The surface covered by this nanobody lay on a MIP18 family-like domain-containing protein from Hyphomicrobiales. It combined an acidic stretch, running from the end of a helix into a loop, with a largely hydrophobic patch formed by another loop and the helix that followed it. Every structure and every effect on binding described here was predicted by computation, and none was measured.

Target sequence: MFPMPAHKISRSAILAALRDIEDPELGTDIVELGLIYAVGISEDGAVRIEMTTTTRFCPVSAFIAEAVKVRTDAVDGVSATIVEMVYDPAWSPEMMGRLPRE

Starting nanobody (VHH) sequence: QWQLVESGGGLVQAGGSLRLSCTASGFSISDYIMGWYRQTAGNEREWVAFIGVDIYTAYADSVKGRFTISRDNAKNTVYLQMNSLKPEDTAVYYCATLDPVTLSILSWGQGTPVTVSS

Structure prediction before any mutation:
């Protein structure tokens, strides 16, 4: 029997996992809302996620960021997750449905 | 089965205070984000406050500085202390349990009405 390669992280698996997370005011998943701007995967299994909120001073942002970290850490092969809050560009409704860059 | 039961609502004069309670049964609140929402007639429920599994709290701007959420895990109860009440705070207040991993709402209480008279 062969162990699964730890370095083979699926970007699509990360995105699917993040779709489990909902904005607690809207009930819509954070990927569909366009809150995830970038998902980067390092060779050592570290994942960097750039995300935003619908407003710059969102009081629940810490709850969303923690959920993103915990859910991403649970994806097979992920060794660590760094979540960065970014506000440039500012989120707008036109971002809904957009997929994150690499 | 999971239940949340709110109490403590009522009629109060502007500038007054109320303390809402929400007691859970069928599960331990210690594992969950707990929250308060409110709803006025003809509008969607709006978020009021969250308290995390640990001590972290967050408040809507409209209530910050006037409302305080707290939890007593031993009594399986969440509280909302509402001070300096305004007529605009008139609503039905709902307790909610949220999954800390997905932030989805897992259960709602039935609500407790609060009326703030001018």
């Amino acid at each position: 029997m062969f162990p699964m390669p730890a370095h083979k992280i699926s970007r699509s698996a990360i995105l699917a996992a993040l779709r489990d997370i909902e904005d607690p005011e809207l009930g819509t998943d954070i990927v569909e809302l366009g809150l995830i701007y970038a998902v980067g995967i390092s060779e050592d299994g570290a994942v960097r996620i750039e995300m935003t909120t619908t407003t710059r001073f969102c009081p629940v942002s810490a709850f969303i960021a923690e959920a993103v970290k915990v859910r991403t850490d649970a994806v097979d092969g992920v060794s660590a997750t760094i979540v960065e809050m970014v506000y440039d560009p500012a989120w707008s409704p036109e971002m809904m449905g957009r997929l994150p860059r690499e | 089965q999971w239940q949340l039961v709110e109490s403590g609502g009522g009629l109060v004069q502007a500038g007054g205070s109320l303390r809402l309670s929400c007691t859970a049964s069928g599960f331990s609140i210690s594992d969950y984000i707990m929250g308060w929402y409110r709803q006025t007639a003809g509008n969607e429920r709006e978020w009021v406050a969250f308290i995390g599994v640990d001590i972290y709290t967050a408040y809507a701007d409209s209530v910050k500085g006037r409302f305080t959420i707290s939890r007593d895990n031993a009594k399986n109860t969440v509280y909302l202390q509402m001070n300096s009440l305004k007529p605009e705070d008139t609503a039905v207040y709902y307790c909610a349990t949220l999954d800390p991993v997905t932030l989805s709402i897992l259960s709602w209480g039935q609500g407790t009405p609060v009326t703030v008279s001018s």

Residues were numbered sequentially along each chain, without an antibody numbering scheme. In the starting model, the binder's Ile33 in CDR1 and Phe50, Tyr56 and Ala58 in CDR2 gathered around target Phe63. From the framework, Trp47 rested on target Glu25, Pro59 and Val60, while Tyr37 hydrogen-bonded to the backbone of target Pro24. CDR3 laid Thr102 along the acidic stretch and set Leu103 among hydrophobic side chains. Each design was made from the best one so far, the incumbent, and compared with it.

The first design, Ser104Arg in CDR3, was predicted to bind far better than the start and became the incumbent. Serine had only grazed target Glu22. Arginine lay against that glutamate, formed a salt bridge with it and hydrogen-bonded to the backbone of target Asp20, while binder Val101 gained contact with target Val70. A long, positively charged side chain probably suited acidic groups that serine could scarcely reach.

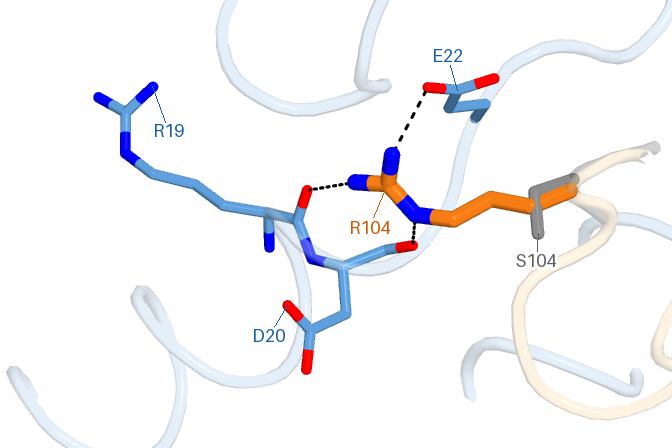
Ser104Arg beside target Arg19, Asp20 and Glu22, with the old side chain in gray, the new one in orange and target residues in blue. In every panel, a dashed line is a polar contact in that particular model; the text goes by what most predictions agree on, which may be fewer bonds.

Next door, Leu103Trp was computed to be strongly unfavorable, and leucine stayed. It had nestled among target Ile21, Pro24, Phe63, Ile64 and Ala67, where loop met helix. With tryptophan, the complex could not be modelled reliably, so crowding by the larger ring was only a plausible explanation.

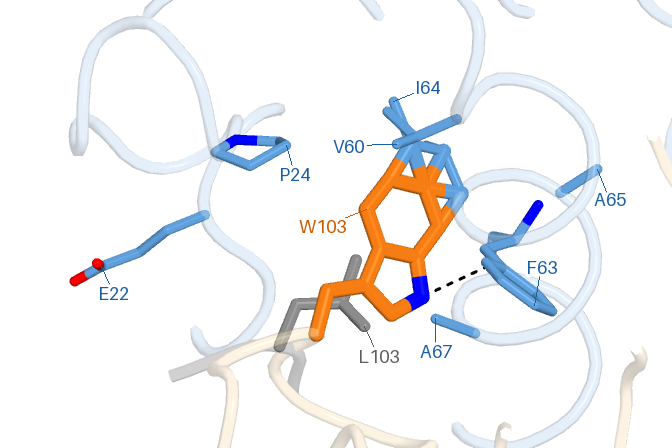
Leu103Trp with target Pro24, Phe63, Ile64 and Ala67.

Val101Trp, also in CDR3, was expected to hurt and was set aside. Valine and tryptophan both leaned on Val70 and Arg71 of the target helix. The extra bulk thus found no new partner, although the contacts alone did not explain why it fared worse.

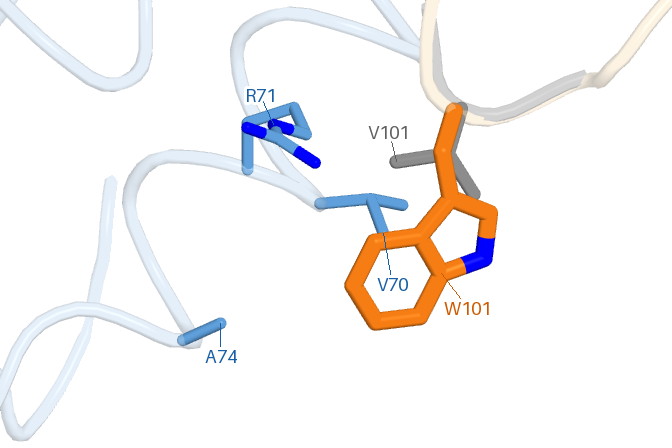
Val101Trp near target Val70, Arg71 and Ala74.

With Arg104Ala, the nanobody was predicted to bind far worse, so arginine was retained. No dependable binding arrangement emerged for this design. Alanine's methyl group could supply neither the salt bridge to target Glu22 nor a side-chain hydrogen bond to the backbone of Asp20, which was the likely cost.

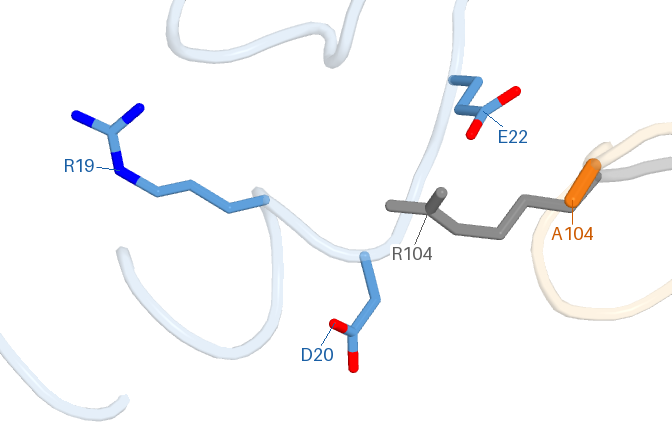
Arg104Ala alongside target Arg19, Asp20 and Glu22.

Ile33Tyr in CDR1 and Ala58Ser in CDR2 came together, and the pair was expected to hurt badly. Both original residues had touched target Phe63, with the alanine also meeting Pro59. The swaps added size and hydroxyl groups beside this nonpolar patch, but the binder's placement became uncertain, and neither could be blamed individually. Neither was kept.

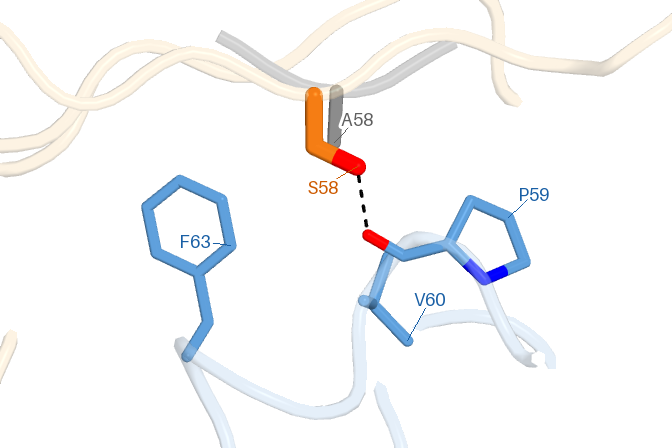
Ala58Ser with target Pro59, Val60 and Phe63.

Arg104Tyr was computed to be highly unfavorable, leaving the incumbent in place. Tyrosine still hydrogen-bonded to the backbone of target Asp20 and lay against Asp20 and Glu22. However, the salt bridge was gone, and binder Thr102 lost its packing against Asp20. Since a large, neutral hydrogen-bond donor could not stand in for arginine, the positive charge appeared to matter.

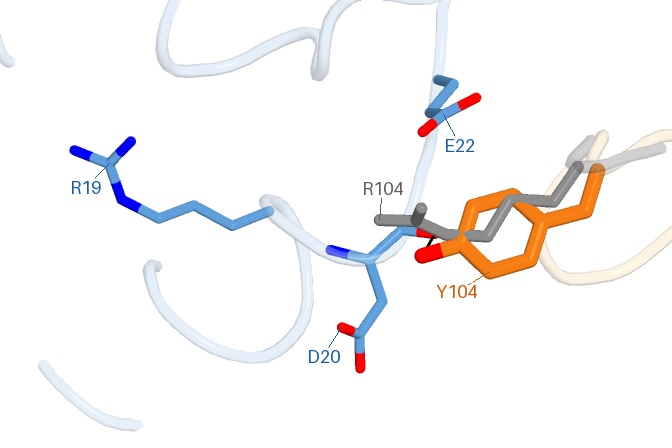
Arg104Tyr next to target Arg19, Asp20 and Glu22.

In CDR2, Gly52Met gave a design predicted to bind much worse, and it was dropped. Glycine had sat at the very edge of contact with target Phe63. There may have been no room for a long side chain there, but the methionine variant yielded no trustworthy structure in which to check.

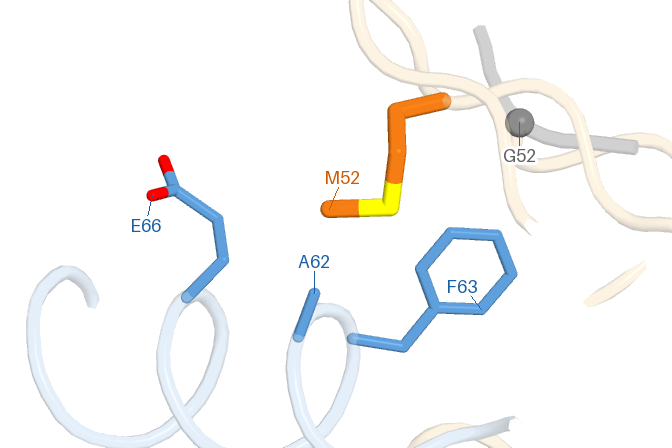
Gly52Met near target Ala62, Phe63 and Glu66.

The swap Val101Ser was expected to help, and it joined Arg104 in a new incumbent. Where valine had pressed on target Val70 and Arg71, serine only brushed them, along with Ile21 and Ala67. Binder Leu103 also lost contact with target Ala67. Lighter contact did not itself explain the gain, but together with the tryptophan result it suggested that this position preferred something small and polar.

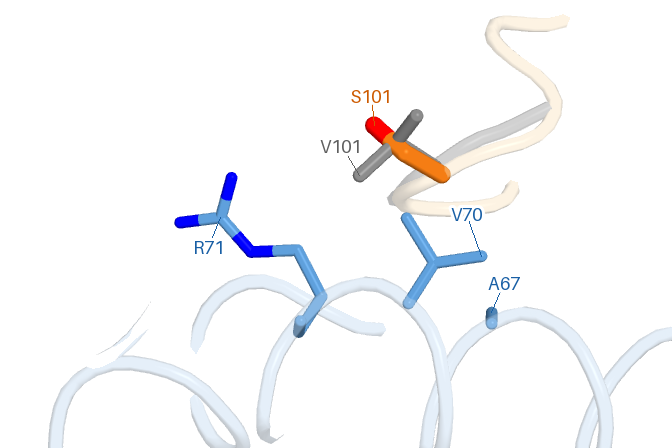
Val101Ser beside target Ala67, Val70 and Arg71.

Thr102Ile was computed to be roughly neutral and was not adopted. Isoleucine preserved the packing against target Asp20 and the backbone-to-backbone hydrogen bond with Glu22, and it additionally reached Arg71. A bond between main chains requires no particular side chain, which may be why this exchange of one branched residue for another was tolerated.

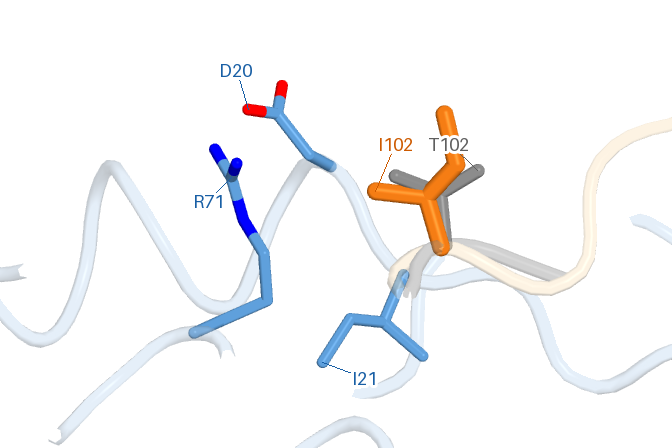
Thr102Ile with target Asp20, Ile21 and Arg71.

A design combining Ile55Gly and Tyr56Arg in CDR2 was predicted to bind better, and both swaps were carried forward. Position 55 had no lasting contact with the target before or after, and arginine lay on target Ala62 and Phe63 as tyrosine had. The contacts therefore left the gain unexplained. Glycine might have eased the loop's turn, or arginine might have suited the target's overall negative charge, but their contributions were not separated.

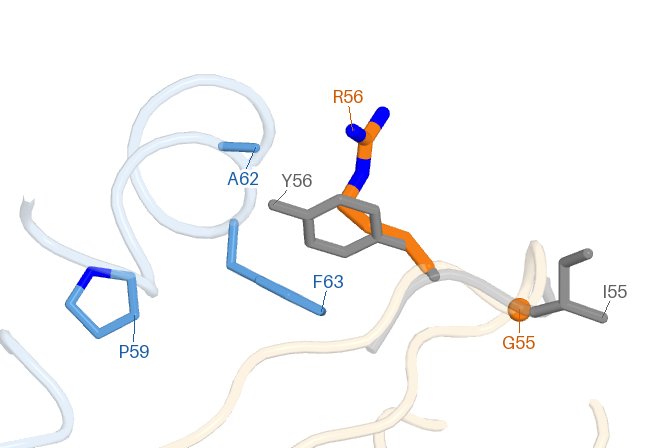
Tyr56Arg and Ile55Gly with target Pro59, Ala62 and Phe63.

After Arg56Lys, the nanobody was predicted to bind about as well as before, and the incumbent kept its arginine. Lysine met the same target residues, Ala62 and Phe63. Both side chains offer a hydrocarbon stem with a positive tip, and either seemed to serve.

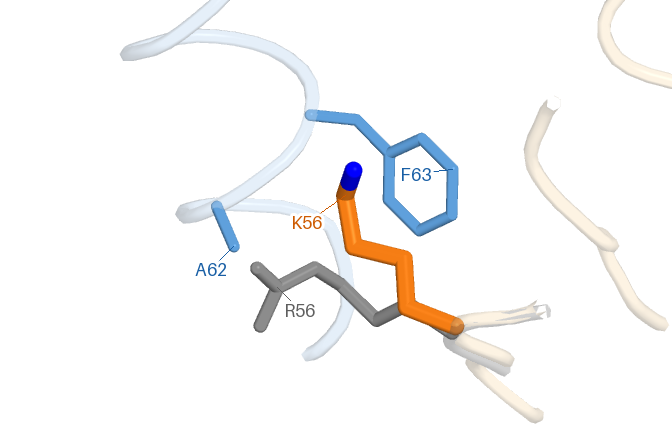
Arg56Lys beside target Ala62 and Phe63.

Together, Ser101Val and Arg104Ala were computed to be very unfavorable and were discarded. Valine returned to target Val70 and Arg71, while binder Leu103 regained target Ala67 but lost Phe63. Arginine, which by now hydrogen-bonded to the backbones of target Arg19 and Asp20 besides pairing with Glu22, gave way to an alanine that hardly reached Glu22. Earlier single swaps had favored serine over valine and arginine over alanine, so both changes probably contributed.

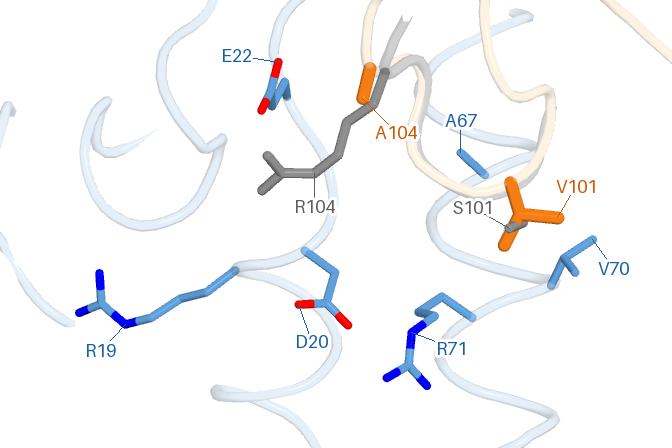
Ser101Val and Arg104Ala with target Arg19, Asp20, Glu22, Val70 and Arg71.

Ile33Phe was expected to hurt severely, and isoleucine remained. The new ring still touched target Phe63, but over in CDR3, Leu103 lost contact with target Ile21. A bulkier residue here may have shifted how the binder sat, a reminder that two aromatic rings pair well only if their surroundings can accommodate them.

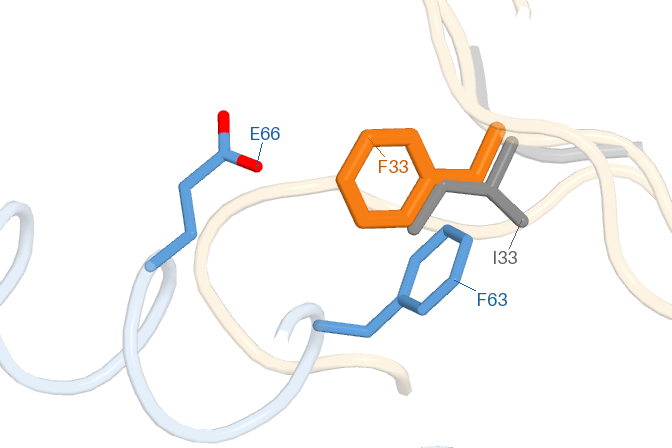
Ile33Phe near target Phe63 and Glu66.

The design carrying Pro100Ala and Leu103Trp in CDR3 was predicted to bind far worse and went no further. Proline had skimmed target Ala67, whereas alanine made no consistent contact. Tryptophan held on to target Pro24, Phe63 and Ile64 but lost Ile21. Elsewhere, binder Ile33 and Phe50 came away from target Phe63, and binder Arg56 left target Ala62 for a salt bridge with Glu66. Binder Tyr37 also recovered its hydrogen bond to the backbone of target Pro24, which the incumbent lacked.

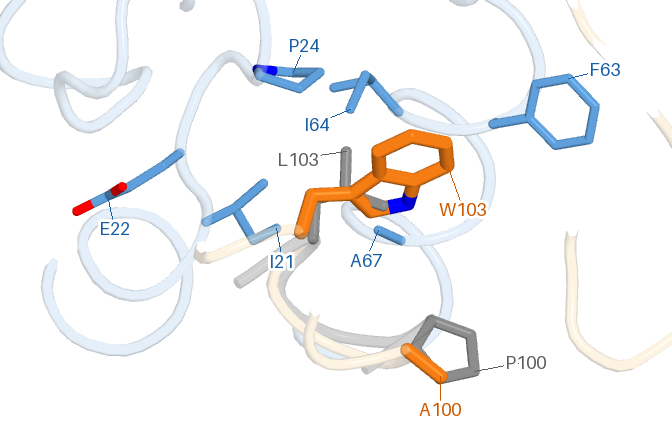
Leu103Trp and Pro100Ala among target Ile21, Pro24, Phe63, Ile64 and Ala67.

Pairing Ala58Tyr with Thr102Tyr was computed to be strongly unfavorable, so the incumbent stood. Alanine had fitted against target Pro59 and Phe63, and threonine against Asp20, with its backbone bonded to that of Glu22. Either tyrosine might have been too large for its site, but no convincing model of the complex was obtained to distinguish them.

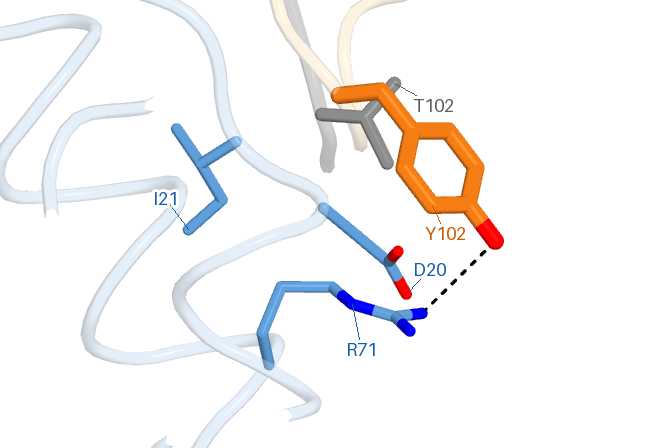
Thr102Tyr beside target Asp20, Ile21 and Arg71.

Leu103Trp, made alone on the current incumbent, was expected to hurt greatly and was again rejected. It reproduced the changes seen when Pro100Ala accompanied it: position 103 lost target Ile21, binder Ile33 and Phe50 lost target Phe63, and binder Tyr37 and Arg56 gained the same polar bonds. Tryptophan was thus sufficient for that rearrangement, and the added bonds apparently could not repay the disturbed hydrophobic packing.

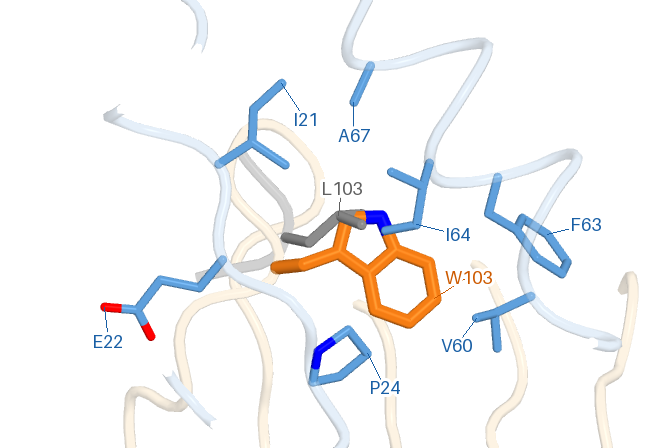
Leu103Trp amid target Ile21, Pro24, Phe63 and Ile64.

The Ala58Met design was predicted to bind much worse, and alanine was kept. Methionine stayed on target Phe63 but touched Val60 in place of Pro59. Binder Tyr37 again bonded to the backbone of target Pro24, binder Arg56 traded target Ala62 for Glu66, and binder Leu103 lost target Ile21. Such scattered changes suggested that the longer side chain had nudged the whole binder out of its seat.

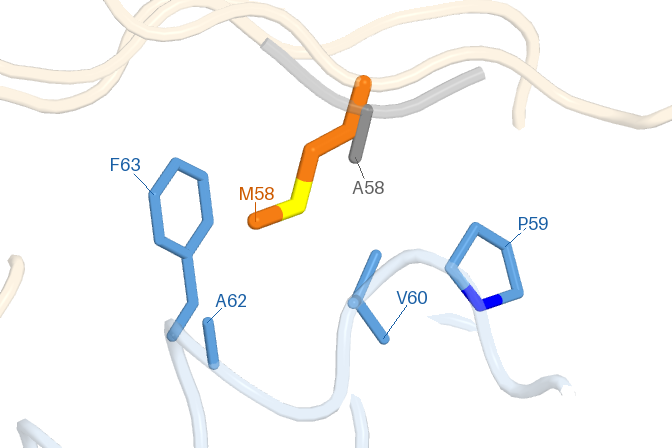
Ala58Met with target Pro59, Val60, Ala62 and Phe63.

Ser101Tyr plus Thr102Trp was expected to hurt by a wide margin, and neither swap was retained. Tyrosine rested on target Val70, while tryptophan covered Asp20 and Arg71 and kept the main-chain bond to Glu22. Their neighbors changed too: binder Leu103 exchanged target Phe63 for Ala67, and binder Arg104 lost its hydrogen bond to the backbone of target Arg19. One or both rings may have displaced CDR3.

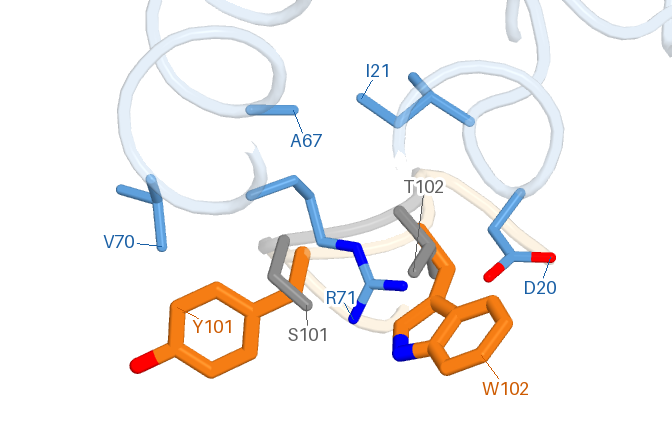
Thr102Trp and Ser101Tyr near target Asp20, Ala67, Val70 and Arg71.

Leu103Asp was computed to be highly unfavorable and did not replace the incumbent. Aspartate still met target Pro24 and Phe63 but no longer reached Ile21 or Ile64. Beyond the lost packing, moving a charged group out of water and into this nonpolar hollow probably carried a heavy penalty.

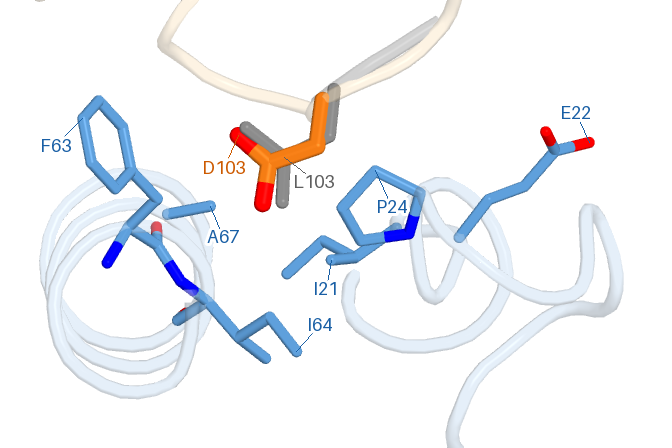
Leu103Asp among target Ile21, Pro24, Phe63 and Ile64.

The best design overall carried Ile55Gly, Tyr56Arg, Val101Ser and Ser104Arg. It was predicted to bind far better than the starting nanobody, and its interface was modelled with confidence.

Final sequence: QWQLVESGGGLVQAGGSLRLSCTASGFSISDYIMGWYRQTAGNEREWVAFIGVDGRTAYADSVKGRFTISRDNAKNTVYLQMNSLKPEDTAVYYCATLDPSTLRILSWGQGTPVTVSS

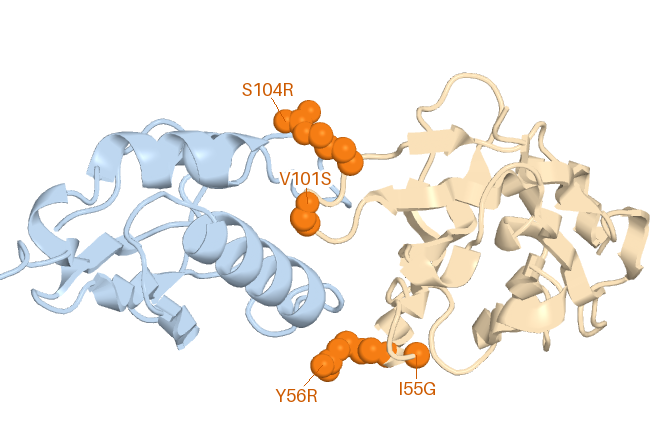
The whole final complex, with the target in pale blue, the binder in pale orange and side chains that differ from the start as orange spheres.

At the target's acidic stretch, the predictions favored arginine at binder position 104, where it paired with target Glu22 and hydrogen-bonded to the backbones of Arg19 and Asp20. Beside it they favored leucine at 103, a medium-sized hydrophobic residue spanning target Ile21, Pro24, Phe63 and Ile64. Position 102 supplied a main-chain hydrogen bond and accepted threonine or isoleucine, while 101 did best as a small, polar serine.

Around target Phe63, the preferred binder kept an aliphatic Ile33 and very small residues at Gly52 and Ala58. Its aromatic Trp47 and Phe50 also carried the interface, though they were never varied. Arginine or lysine served at 56, alongside glycine at 55. The predictions argued against removing the charge at 104, putting an acid at 103, or adding bulk at 33, 52, 58, 101 or 103, even when the larger side chain brought new contacts with it.